A phenylalanine on a target loop stood out at this site, its ring surrounded by side chains from several binder helices. The target was a glutathione synthetase-like protein from Cyclobacteriaceae, possibly a single domain of it, and the binder was a 90-residue minibinder. All structures and binding effects were computed rather than measured.

Target sequence: MKIAVITYEDKGAYTSTEVNEDTIVASLLQDLNIDFTFEIWSDNEVNWNKYSHLLIKSPWDYFDRYAEFKDWCHKIQRMGIPTFNSIETILWNSDKWYMKTIAEKGFPIVPTHFVKKNEALHLEPYFQEFNTDTLVIKPSISGGAKNTLKLHKNSWQEFEGKIREWLKVEDFMVQPFVEEVARTGEYSYLFFNRKFSHAVLKRPKKGEFRVQHFFGGEILPVHPSSEDLSYIQQIVDAFASDTLYARVDGIWNEGIFYLMELELIEPYLFLFTSEKAKENYKTALMERLITVNT

Starting binder: MKKFKDMSPEERDEWIRKMAKFAVKALRDRNFLEDDPEIIEEFIEDFIKMMRKAAKDGYDGLMDFLIEAMNNGDEDEFLNLLERYNRFRR

Predicted structure:
């Protein structure tokens, strides 16, 4: 058995003296005596056939290179190399339009309007429909701040020309500015092999707070109630039942969970938060890679 | 261009303060930062703290890419580098 742990080409931007999550995953694989190598998905020199499995960890530049990434996914699928998560799951999850499917199945999502490439832009109704003075517009395939604007109902027209130019290139989505509506913060629920592992609450740090969404808030381990967890489990059961890892991101508002994102490709797993989180992931890896009974 | 790791502490601090001002501009251009002097001052202080920590943690490559983006006036790339830094560490 030889595993490729899939990463991206960062060109040294994120080399540091800090222990990062890729390092944690490496130590867990070492503890399991699994032979592994980190591979860059976009490296055309890699012989993928020498690997028994691909562990998808951090191909997080895929949104900048989406056509190439899809071609790579199809290539791996044609080679018949097992991946965690599966190529089918990755392709389904890579387009934020999956959120519409979740909403249609009766699970509340953060209010979202999808704007197709070249569609006429009409933002006025969304301020009233979402009951907010403030929207965010961002690409539907995005992992960053690129082409992202905060829009106020009284002044959004100053950005209309810019947004129209962006719409010539790609699809967008419009949502309420969640940081102004989510008083408690954003929850992330981690599941490994469909089983709940751990959860965190991401919220503003005291004294650092105007733009913490770009610069991090505090990360607080939380222990969800059995009622809350039972609800989140239903989302995983419906849309992520055969996944090594799933992260459910959302907000609680007046007792209702609004899904912001279901991360099945390259979620940060928050393994640093406890030894239990690391042990849960190690157990999940063992179940997928070693403890398979046929 | 001189690499961040080869800069004096004074040169590093000058660039970090320039980055803070550029971050203010980039966020203001996207309407994410209010035009309120007290809010902007708090942001600058927090930004400088974050960048000093990144420098202390050996993110020299990140600093070089941030300086390059800033010198090119590339607000999108500048903010993406920072968002990735924060997402990568979270």
């Amino acid at each position: 058995m030889k595993i490729a742990v899939i990463t991206y080409e960062d060109k040294g931007a994120y080399t540091s003296t800090e222990v990062n999550e890729d390092t944690i995953v490496a130590s867990l694989l070492q503890d399991l005596n699994i032979d592994f190598t980190f591979e860059i998905w976009s490296d055309n020199e890699v012989n993928w056939n020498k690997y028994s499995h691909l562990l998808i960890k951090s191909p997080w530049d895929y949104f900048d290179r989406y056509a190439e990434f899809k071609d790579w996914c199809h290539k791996i699928q044609r080679m018949g190399i097992p991946t965690f998560n599966s190529i089918e799951t990755i392709l389904w999850n890579s387009d934020k339009w999956y959120m519409k499917t979740i909403a249609e199945k009766g699970f509340p999502i953060v209010p979202t309007h999808f704007v197709k490439k070249n569609e006429a832009l009409h933002l006025e109704p969304y301020f009233q429909e979402f009951n907010t003075d403030t929207l965010v517009i961002k690409p539907s395939i995005s992992g960053g701040a690129k082409n992202t604007l905060k829009l106020h109902k009284n002044s959004w027209q100053e950005f209309e020309g810019k947004i129209r130019e962006w719409l010539k290139v790609e699809d967008f989505m419009v949502q309420p500015f969640v940081e102004e509506v989510a008083r408690t913060g954003e929850y992330s629920y981690l599941f490994f092999n469909r089983k709940f592992s751990h959860a965190v609450l991401k919220r503003p740090k005291k004294g650092e707070f105007r733009v913490q969404h770009f610069f991090g808030g505090e990360i607080l381990p939380v222990h969800p109630s059995s009622e809350d967890l039972s609800y989140i489990q239903q989302i995983v059961d419906a849309f992520a039942s055969d996944t090594l890892y799933a992260r459910v991101d959302g907000i609680w508002n007046e007792g209702i969970f609004y899904l912001m994102e279901l991360e099945l490709i390259e979620p940060y797993l928050f393994l640093f938060t406890s030894e239990k989180a690391k042990e849960n992931y190690k157990t999940a890896l063992m179940e997928r890679l070693i403890t398979v009974n046929t | 261009m001189k690499k961040f790791k080869d800069m004096s502490p004074e040169e590093r601090d000058e660039w970090i303060r320039k980055m803070a001002k550029f971050a203010v501009k980039a966020l203001r251009d996207r309407n994410f930062l209010e035009d309120d002097p007290e809010i902007i001052e708090e942001f600058i202080e927090d930004f400088i703290k974050m960048m000093r920590k990144a420098a202390k943690d050996g993110y020299d490559g990140l600093m070089d890419f941030l300086i390059e983006a800033m010198n090119n006036g590339d607000e999108d790339e500048f903010l993406n580098l920072l968002e990735r830094y924060n997402r990568f560490r979270r």

Each variant was built on the template, meaning the best design so far.

The edits I39E, M50E and D76N likely made the binder neither tighter nor looser than the template. On binder helix 2, Glu39 and Glu50 formed salt bridges with target Arg210 and Lys205, although Glu50 also sat near target Glu208. On helix 4, Asn76 added hydrogen bonds to target Asn147. Repulsion and the cost of desolvating charges may have offset these gains. The template was unchanged.

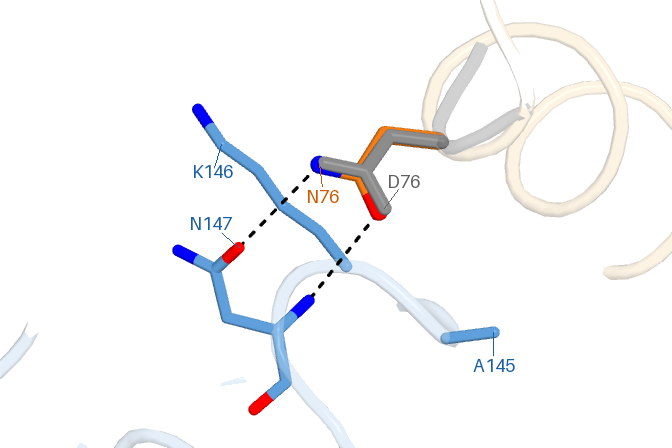
D76N beside target Ala145, Lys146 and Asn147, with the old side chain gray, the new one orange and target residues blue. Throughout, dashed lines are the polar contacts of just the one model drawn; the text follows the consensus of the predictions, so the two can differ.

Swapped into the template, G58L, L62Y and R84K severely impaired predicted binding. Leu62, on binder helix 3, had made a backbone hydrogen bond with target Ala13 and rested against Tyr14; tyrosine did neither. Binder Lys84 lacked arginine's salt bridge to target Asp64. Binder Asp57 also let go of target Thr17, perhaps because replacing the adjacent glycine strained the loop.

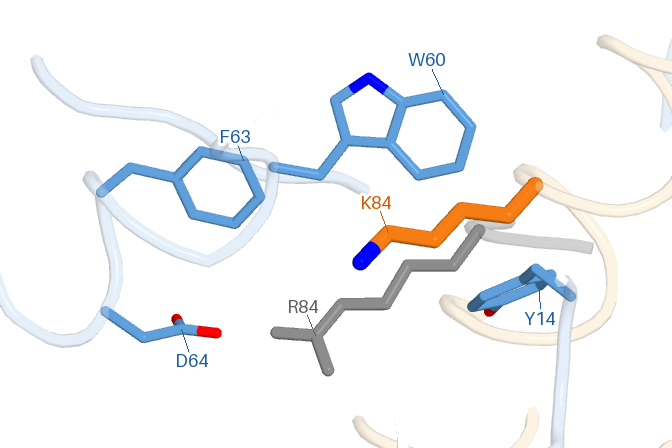
R84K with target Tyr14, Trp60 and Asp64.

Modeling suggested that, upon E42K, L62A, L79R and R84V, the binder lost much of its affinity. In the template, Leu62 and Arg84 had touched target Tyr14, and Leu79 had touched target Ala145. The variant could not be placed reliably, so no new contacts were available to explain the loss.

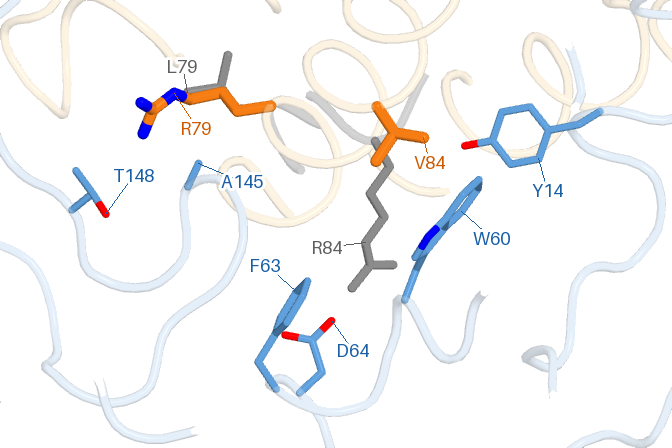
R84V and L79R with target Tyr14, Asp64 and Ala145.

Together, F43M, F47Y and L81V likely made a looser binder. On helix 2, Met43 and Tyr47 still met target Phe215, while Val81 on helix 4 added packing against target Tyr14. The cost may have arisen elsewhere, since binder Lys53 lost its salt bridge to target Glu18 and binder Phe88 left target Tyr14.

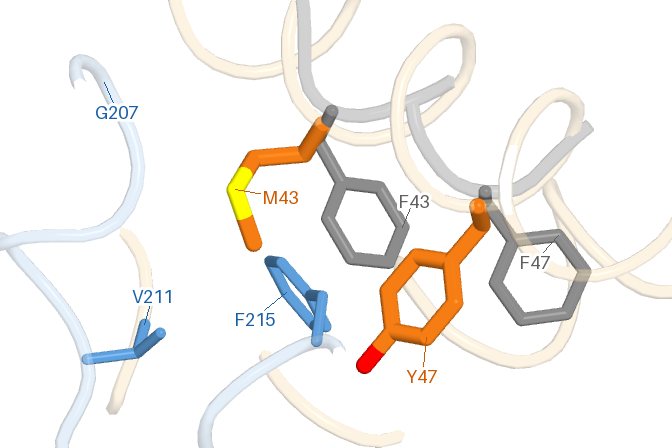
F43M and F47Y near target Val211 and Phe215.

Introducing Y59W, G61L and N86F sharply weakened computed binding. Tyr59, in a binder loop, had hydrogen-bonded to target Ser16 and Glu18; the bulkier tryptophan kept only part of the packing. Binder Leu61 now pressed on target Gly12, and binder Phe86 gave up asparagine's hydrogen bond to the target Phe214 backbone. Added hydrophobic contact apparently could not replace the polar bonds.

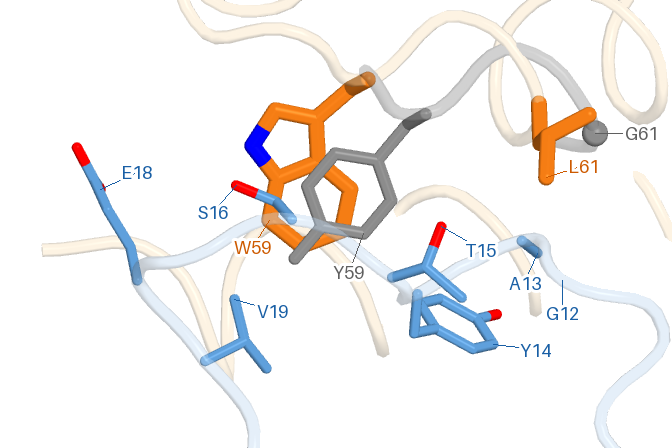
Y59W and G61L with target Gly12, Tyr14, Ser16 and Glu18.

With I39R, E42L, K49A and L79M, the modeled binder roughly retained its affinity. Position 39 stopped packing against target Arg210, and Met79 reached target Phe214 and Phe215, whereas leucine had touched Ala145. Binder positions 42 and 49 made little or no contact. These shifts may have balanced, and none of the edits was kept.

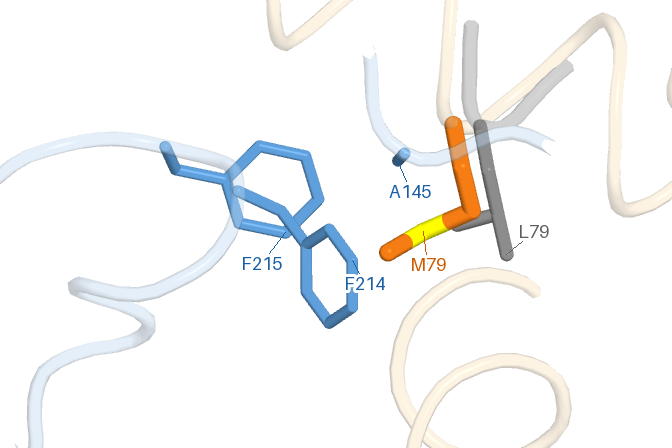
L79M with target Ala145, Phe214 and Phe215.

The combination R30Q, F65H, E83V and N86D likely made the binder tighter. On helix 1, Gln30 exchanged packing against target Leu149 for contact with Phe214 and hydrogen bonds to the Ala145 and Thr148 backbone. Binder His65 kept phenylalanine's packing and added a bond to the target Lys11 backbone. On helix 4, Val83 met target Phe214, while position 86 lost its bond to that residue. Satisfying target backbone groups plausibly helped, although no edit was isolated. This variant became the template.

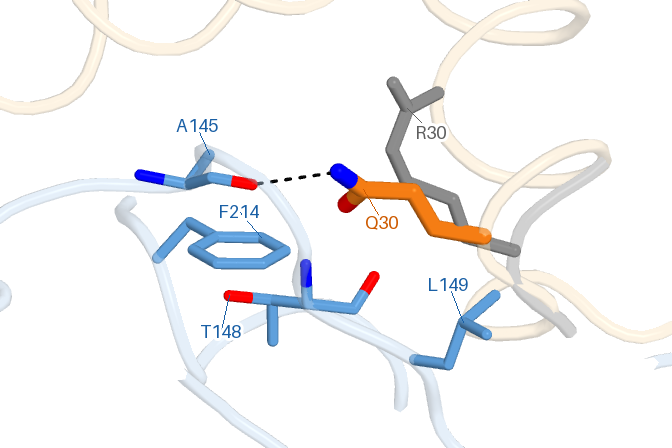
R30Q with target Ala145, Thr148, Leu149 and Phe214.

Added to that template, D57N, D76N and R84G boosted predicted binding. At the end of binder helix 2, Asn57 replaced a like-charge encounter with target Glu18 by a hydrogen bond. Binder Asn76 again bonded to target Asn147, as it had in a variant with no net gain. Gly84 gave up the salt bridge to target Asp64, suggesting that the earlier losses involving binder Arg84 owed more to accompanying edits, possibly those at Leu62. All three edits were carried forward.

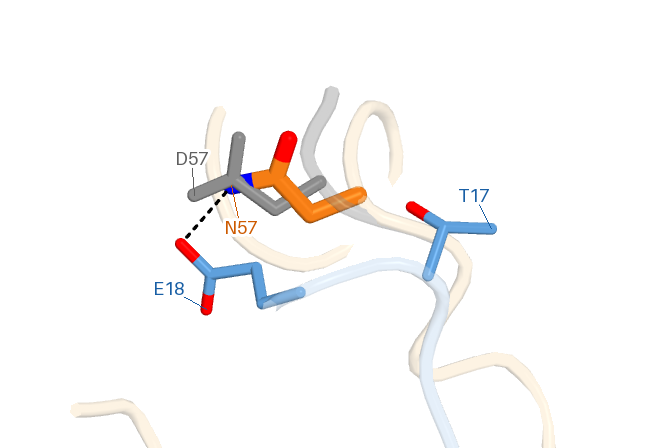
D57N beside target Thr17 and Glu18.

Upon Q30R, N57S, H65Q and D86N, the binder was predicted to lose affinity. Binder Ser57 preserved asparagine's contacts, Gln65 still bonded to the target backbone, and Asn86 stayed against target Phe215. Binder Arg30, however, lacked glutamine's bonds to target Ala145 and Thr148, making it the likeliest cause.

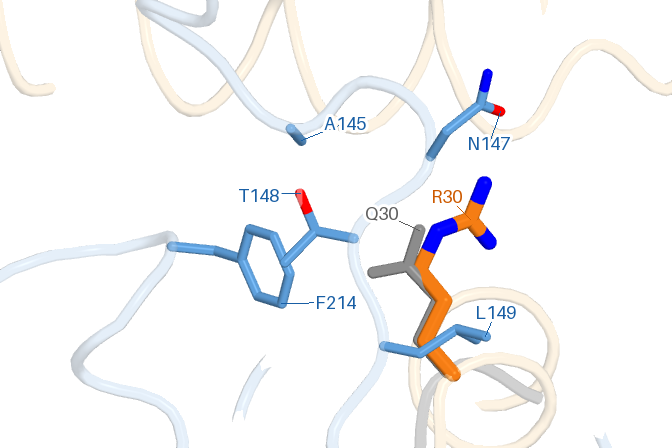
Q30R with target Ala145, Thr148, Leu149 and Phe214.

The edits E77Q, Y85M and R90F likely produced a far looser binder. Positions 77 and 85 had little contact before or after. The binder's terminal Arg90 had bonded through its backbone to target Glu21 and Tyr268 and leaned on Phe272, whereas phenylalanine only grazed target Glu18 and Val19. The end of the chain seemed to have lost its anchor.

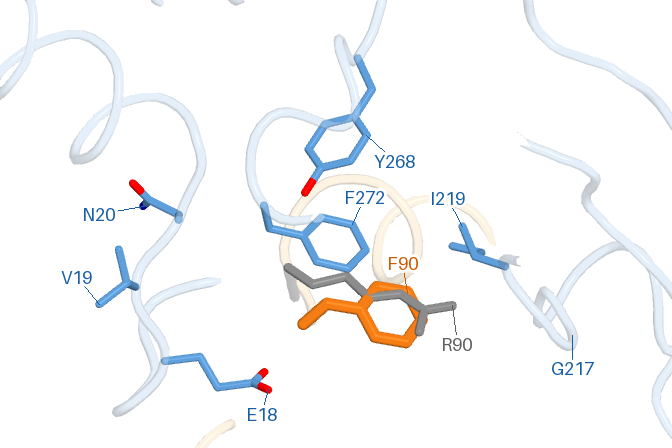
R90F near target Glu18, Val19, Tyr268 and Phe272.

Placed in the template, F32Y, I39Y and Y59N greatly impaired modeled binding. Phe32, in a binder loop, had filled a pocket that included target Val136, Leu149, Phe177, His213 and Phe214. Tyrosine touched only target Thr148 and Lys150, perhaps because its hydroxyl suited the largely nonpolar pocket poorly. Binder Asn59 kept tyrosine's hydrogen bonds but lost its packing. A new bond from binder Tyr39 to the target Arg210 backbone did not compensate.

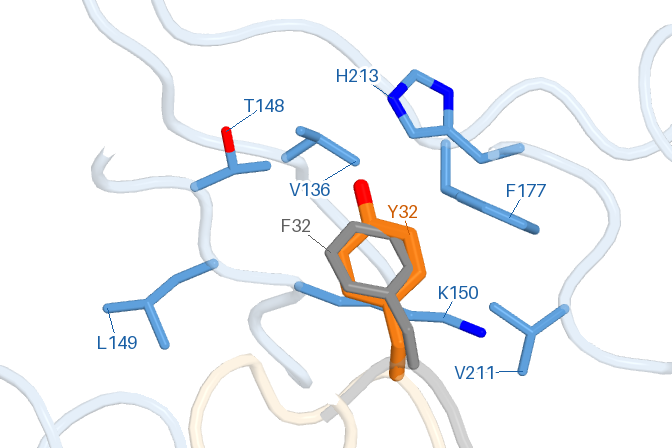
F32Y with target Val136, Thr148, Lys150 and Phe177.

Modeling indicated that, upon Y59L, L82K and R89H, affinity fell steeply. Binder Leu59, which has no polar side-chain group, lost the bonds to target Ser16 and Glu18 and lay against Thr15 and Thr17 instead. On helix 4, Lys82 bonded to the target Phe214 backbone and His89 to target Ser16. The whole binder shifted, so individual effects were hard to separate.

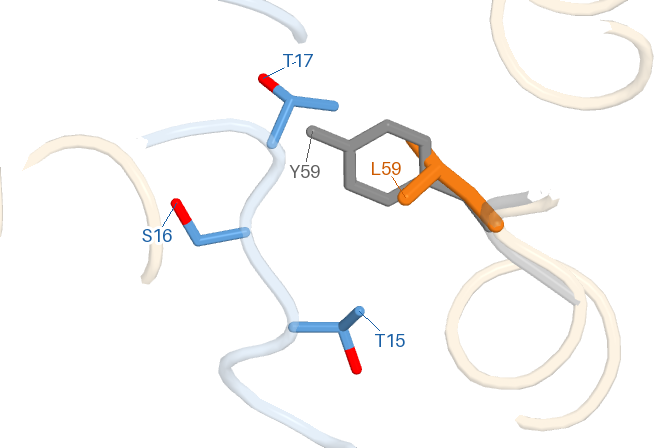
Y59L near target Thr15, Ser16 and Thr17, with the old binder laid onto the new pose.

Relative to the template, F32Q, L33I, E42R and L81I likely made the binder much looser. Gln32 left the hydrophobic pocket for target Phe209 and Arg210, and binder Ile33 lost leucine's contact with target Val211. Binder Arg42 paired with target Glu208 but approached Lys205, while binder Ile81 kept its backbone bond. Emptying the pocket probably outweighed the new polar contacts.

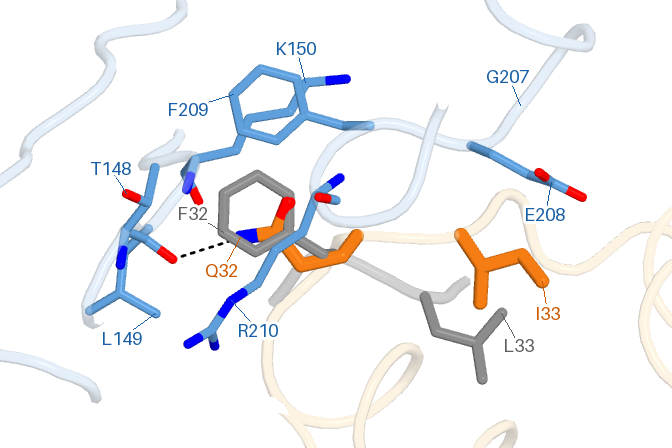
F32Q and L33I with target Thr148, Leu149, Phe209 and Arg210.

Swapping in Q30R, N76D, V83E and F88R reduced predicted binding. Binder Arg30 again lacked the bonds to target Ala145 and Thr148, and binder Asp76 lost those to target Asn147. On helix 4, Glu83 gave up valine's packing against target Trp60 and Phe214, while Arg88 kept most of phenylalanine's contacts and bonded to target Tyr8. Several losses may have added up.

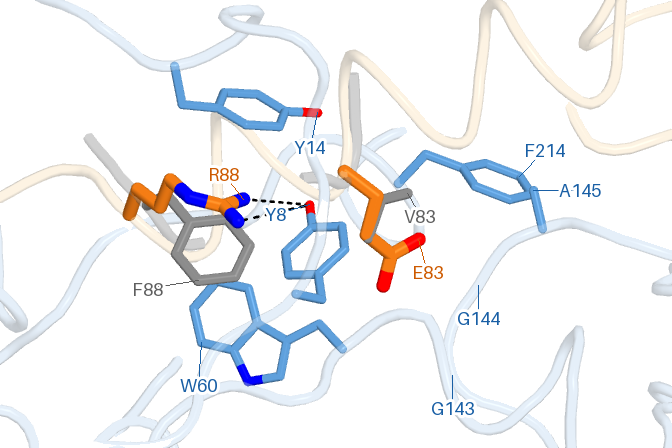
F88R and V83E with target Tyr8, Tyr14, Trp60 and Phe214.

After F43I, N76S and R90I, the binder lost much of its computed affinity. Binder Ile43 touched target Val211 but no longer Phe215, and binder Ser76 made no bond to target Asn147. Binder Ile90 stayed on target Phe272 without the backbone bonds to Glu21 and Tyr268. Each replacement was smaller, so lost reach plausibly contributed.

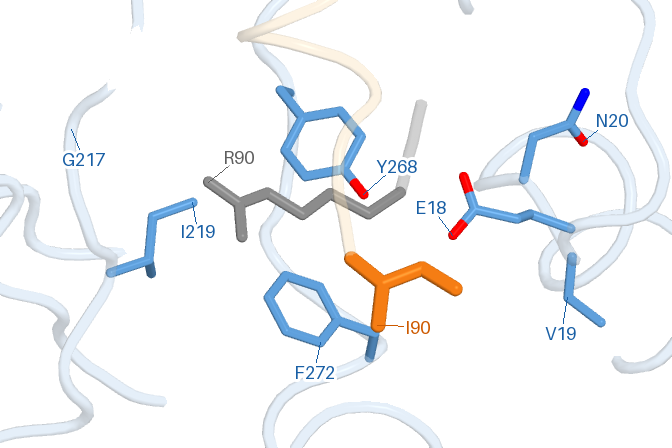
R90I near target Ile219, Tyr268 and Phe272.

The edits E34D, V83I, R87Y and R89K likely loosened binding. On binder helix 4, Tyr87 kept arginine's packing against target Trp60 and Tyr268 but could not form its salt bridge with Glu266. Binder Ile83 left target Trp60, and binder Arg90 lost its bond to target Glu21. Any of these could have mattered, whereas binder positions 34 and 89 scarcely engaged the target.

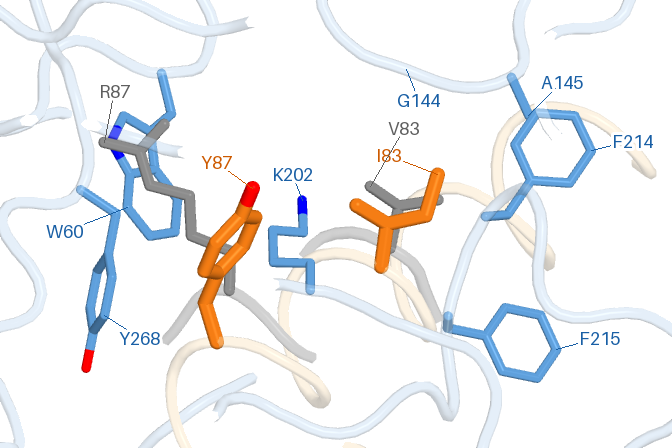
R87Y and V83I with target Trp60, Phe214 and Tyr268.

The best design overall carried R30Q, D57N, F65H, D76N, E83V, R84G and N86D. It was predicted to bind far better than the starting binder, with a confidently modeled interface.

Final binder: MKKFKDMSPEERDEWIRKMAKFAVKALRDQNFLEDDPEIIEEFIEDFIKMMRKAAKNGYDGLMDHLIEAMNNGDENEFLNLLVGYDRFRR

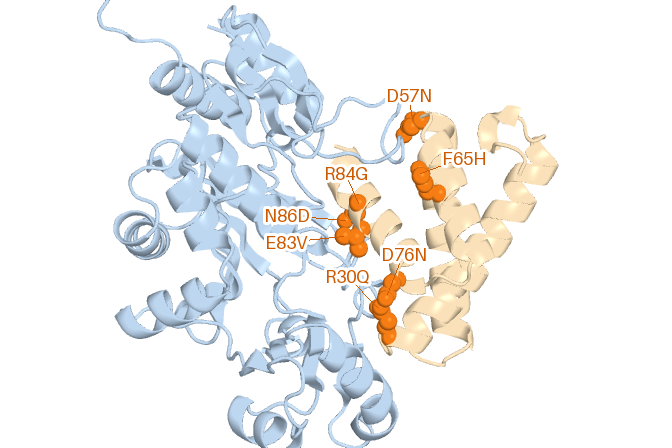
The final complex, with the target pale blue, the binder pale orange and side chains that differ from the start as orange spheres.

Because every variant combined edits, the preferences at single positions remained inferences. The predictions favored a binder with phenylalanine at 32, filling the pocket around target Val136 and Phe177, and tyrosine at 59, both packing and hydrogen-bonding along the target loop from Tyr14 to Glu18. They also favored nonpolar contact from binder Phe43 to target Phe215 and from binder Val83 to target Trp60 and Phe214. Around these, neutral hydrogen-bonding side chains suited the target's loops: binder Gln30, Asn57, His65 and Asn76. Binder Leu62 and Arg90 appeared worth keeping for their backbone bonds, and Arg87 for its pairing with target Glu266.

The predictions disfavored variants that added polarity at binder position 32, kept only packing or only hydrogen bonding at 59, restored arginine at 30, or ended the chain with a hydrophobic residue. An acidic side chain at binder position 57, facing target Glu18, also seemed best avoided.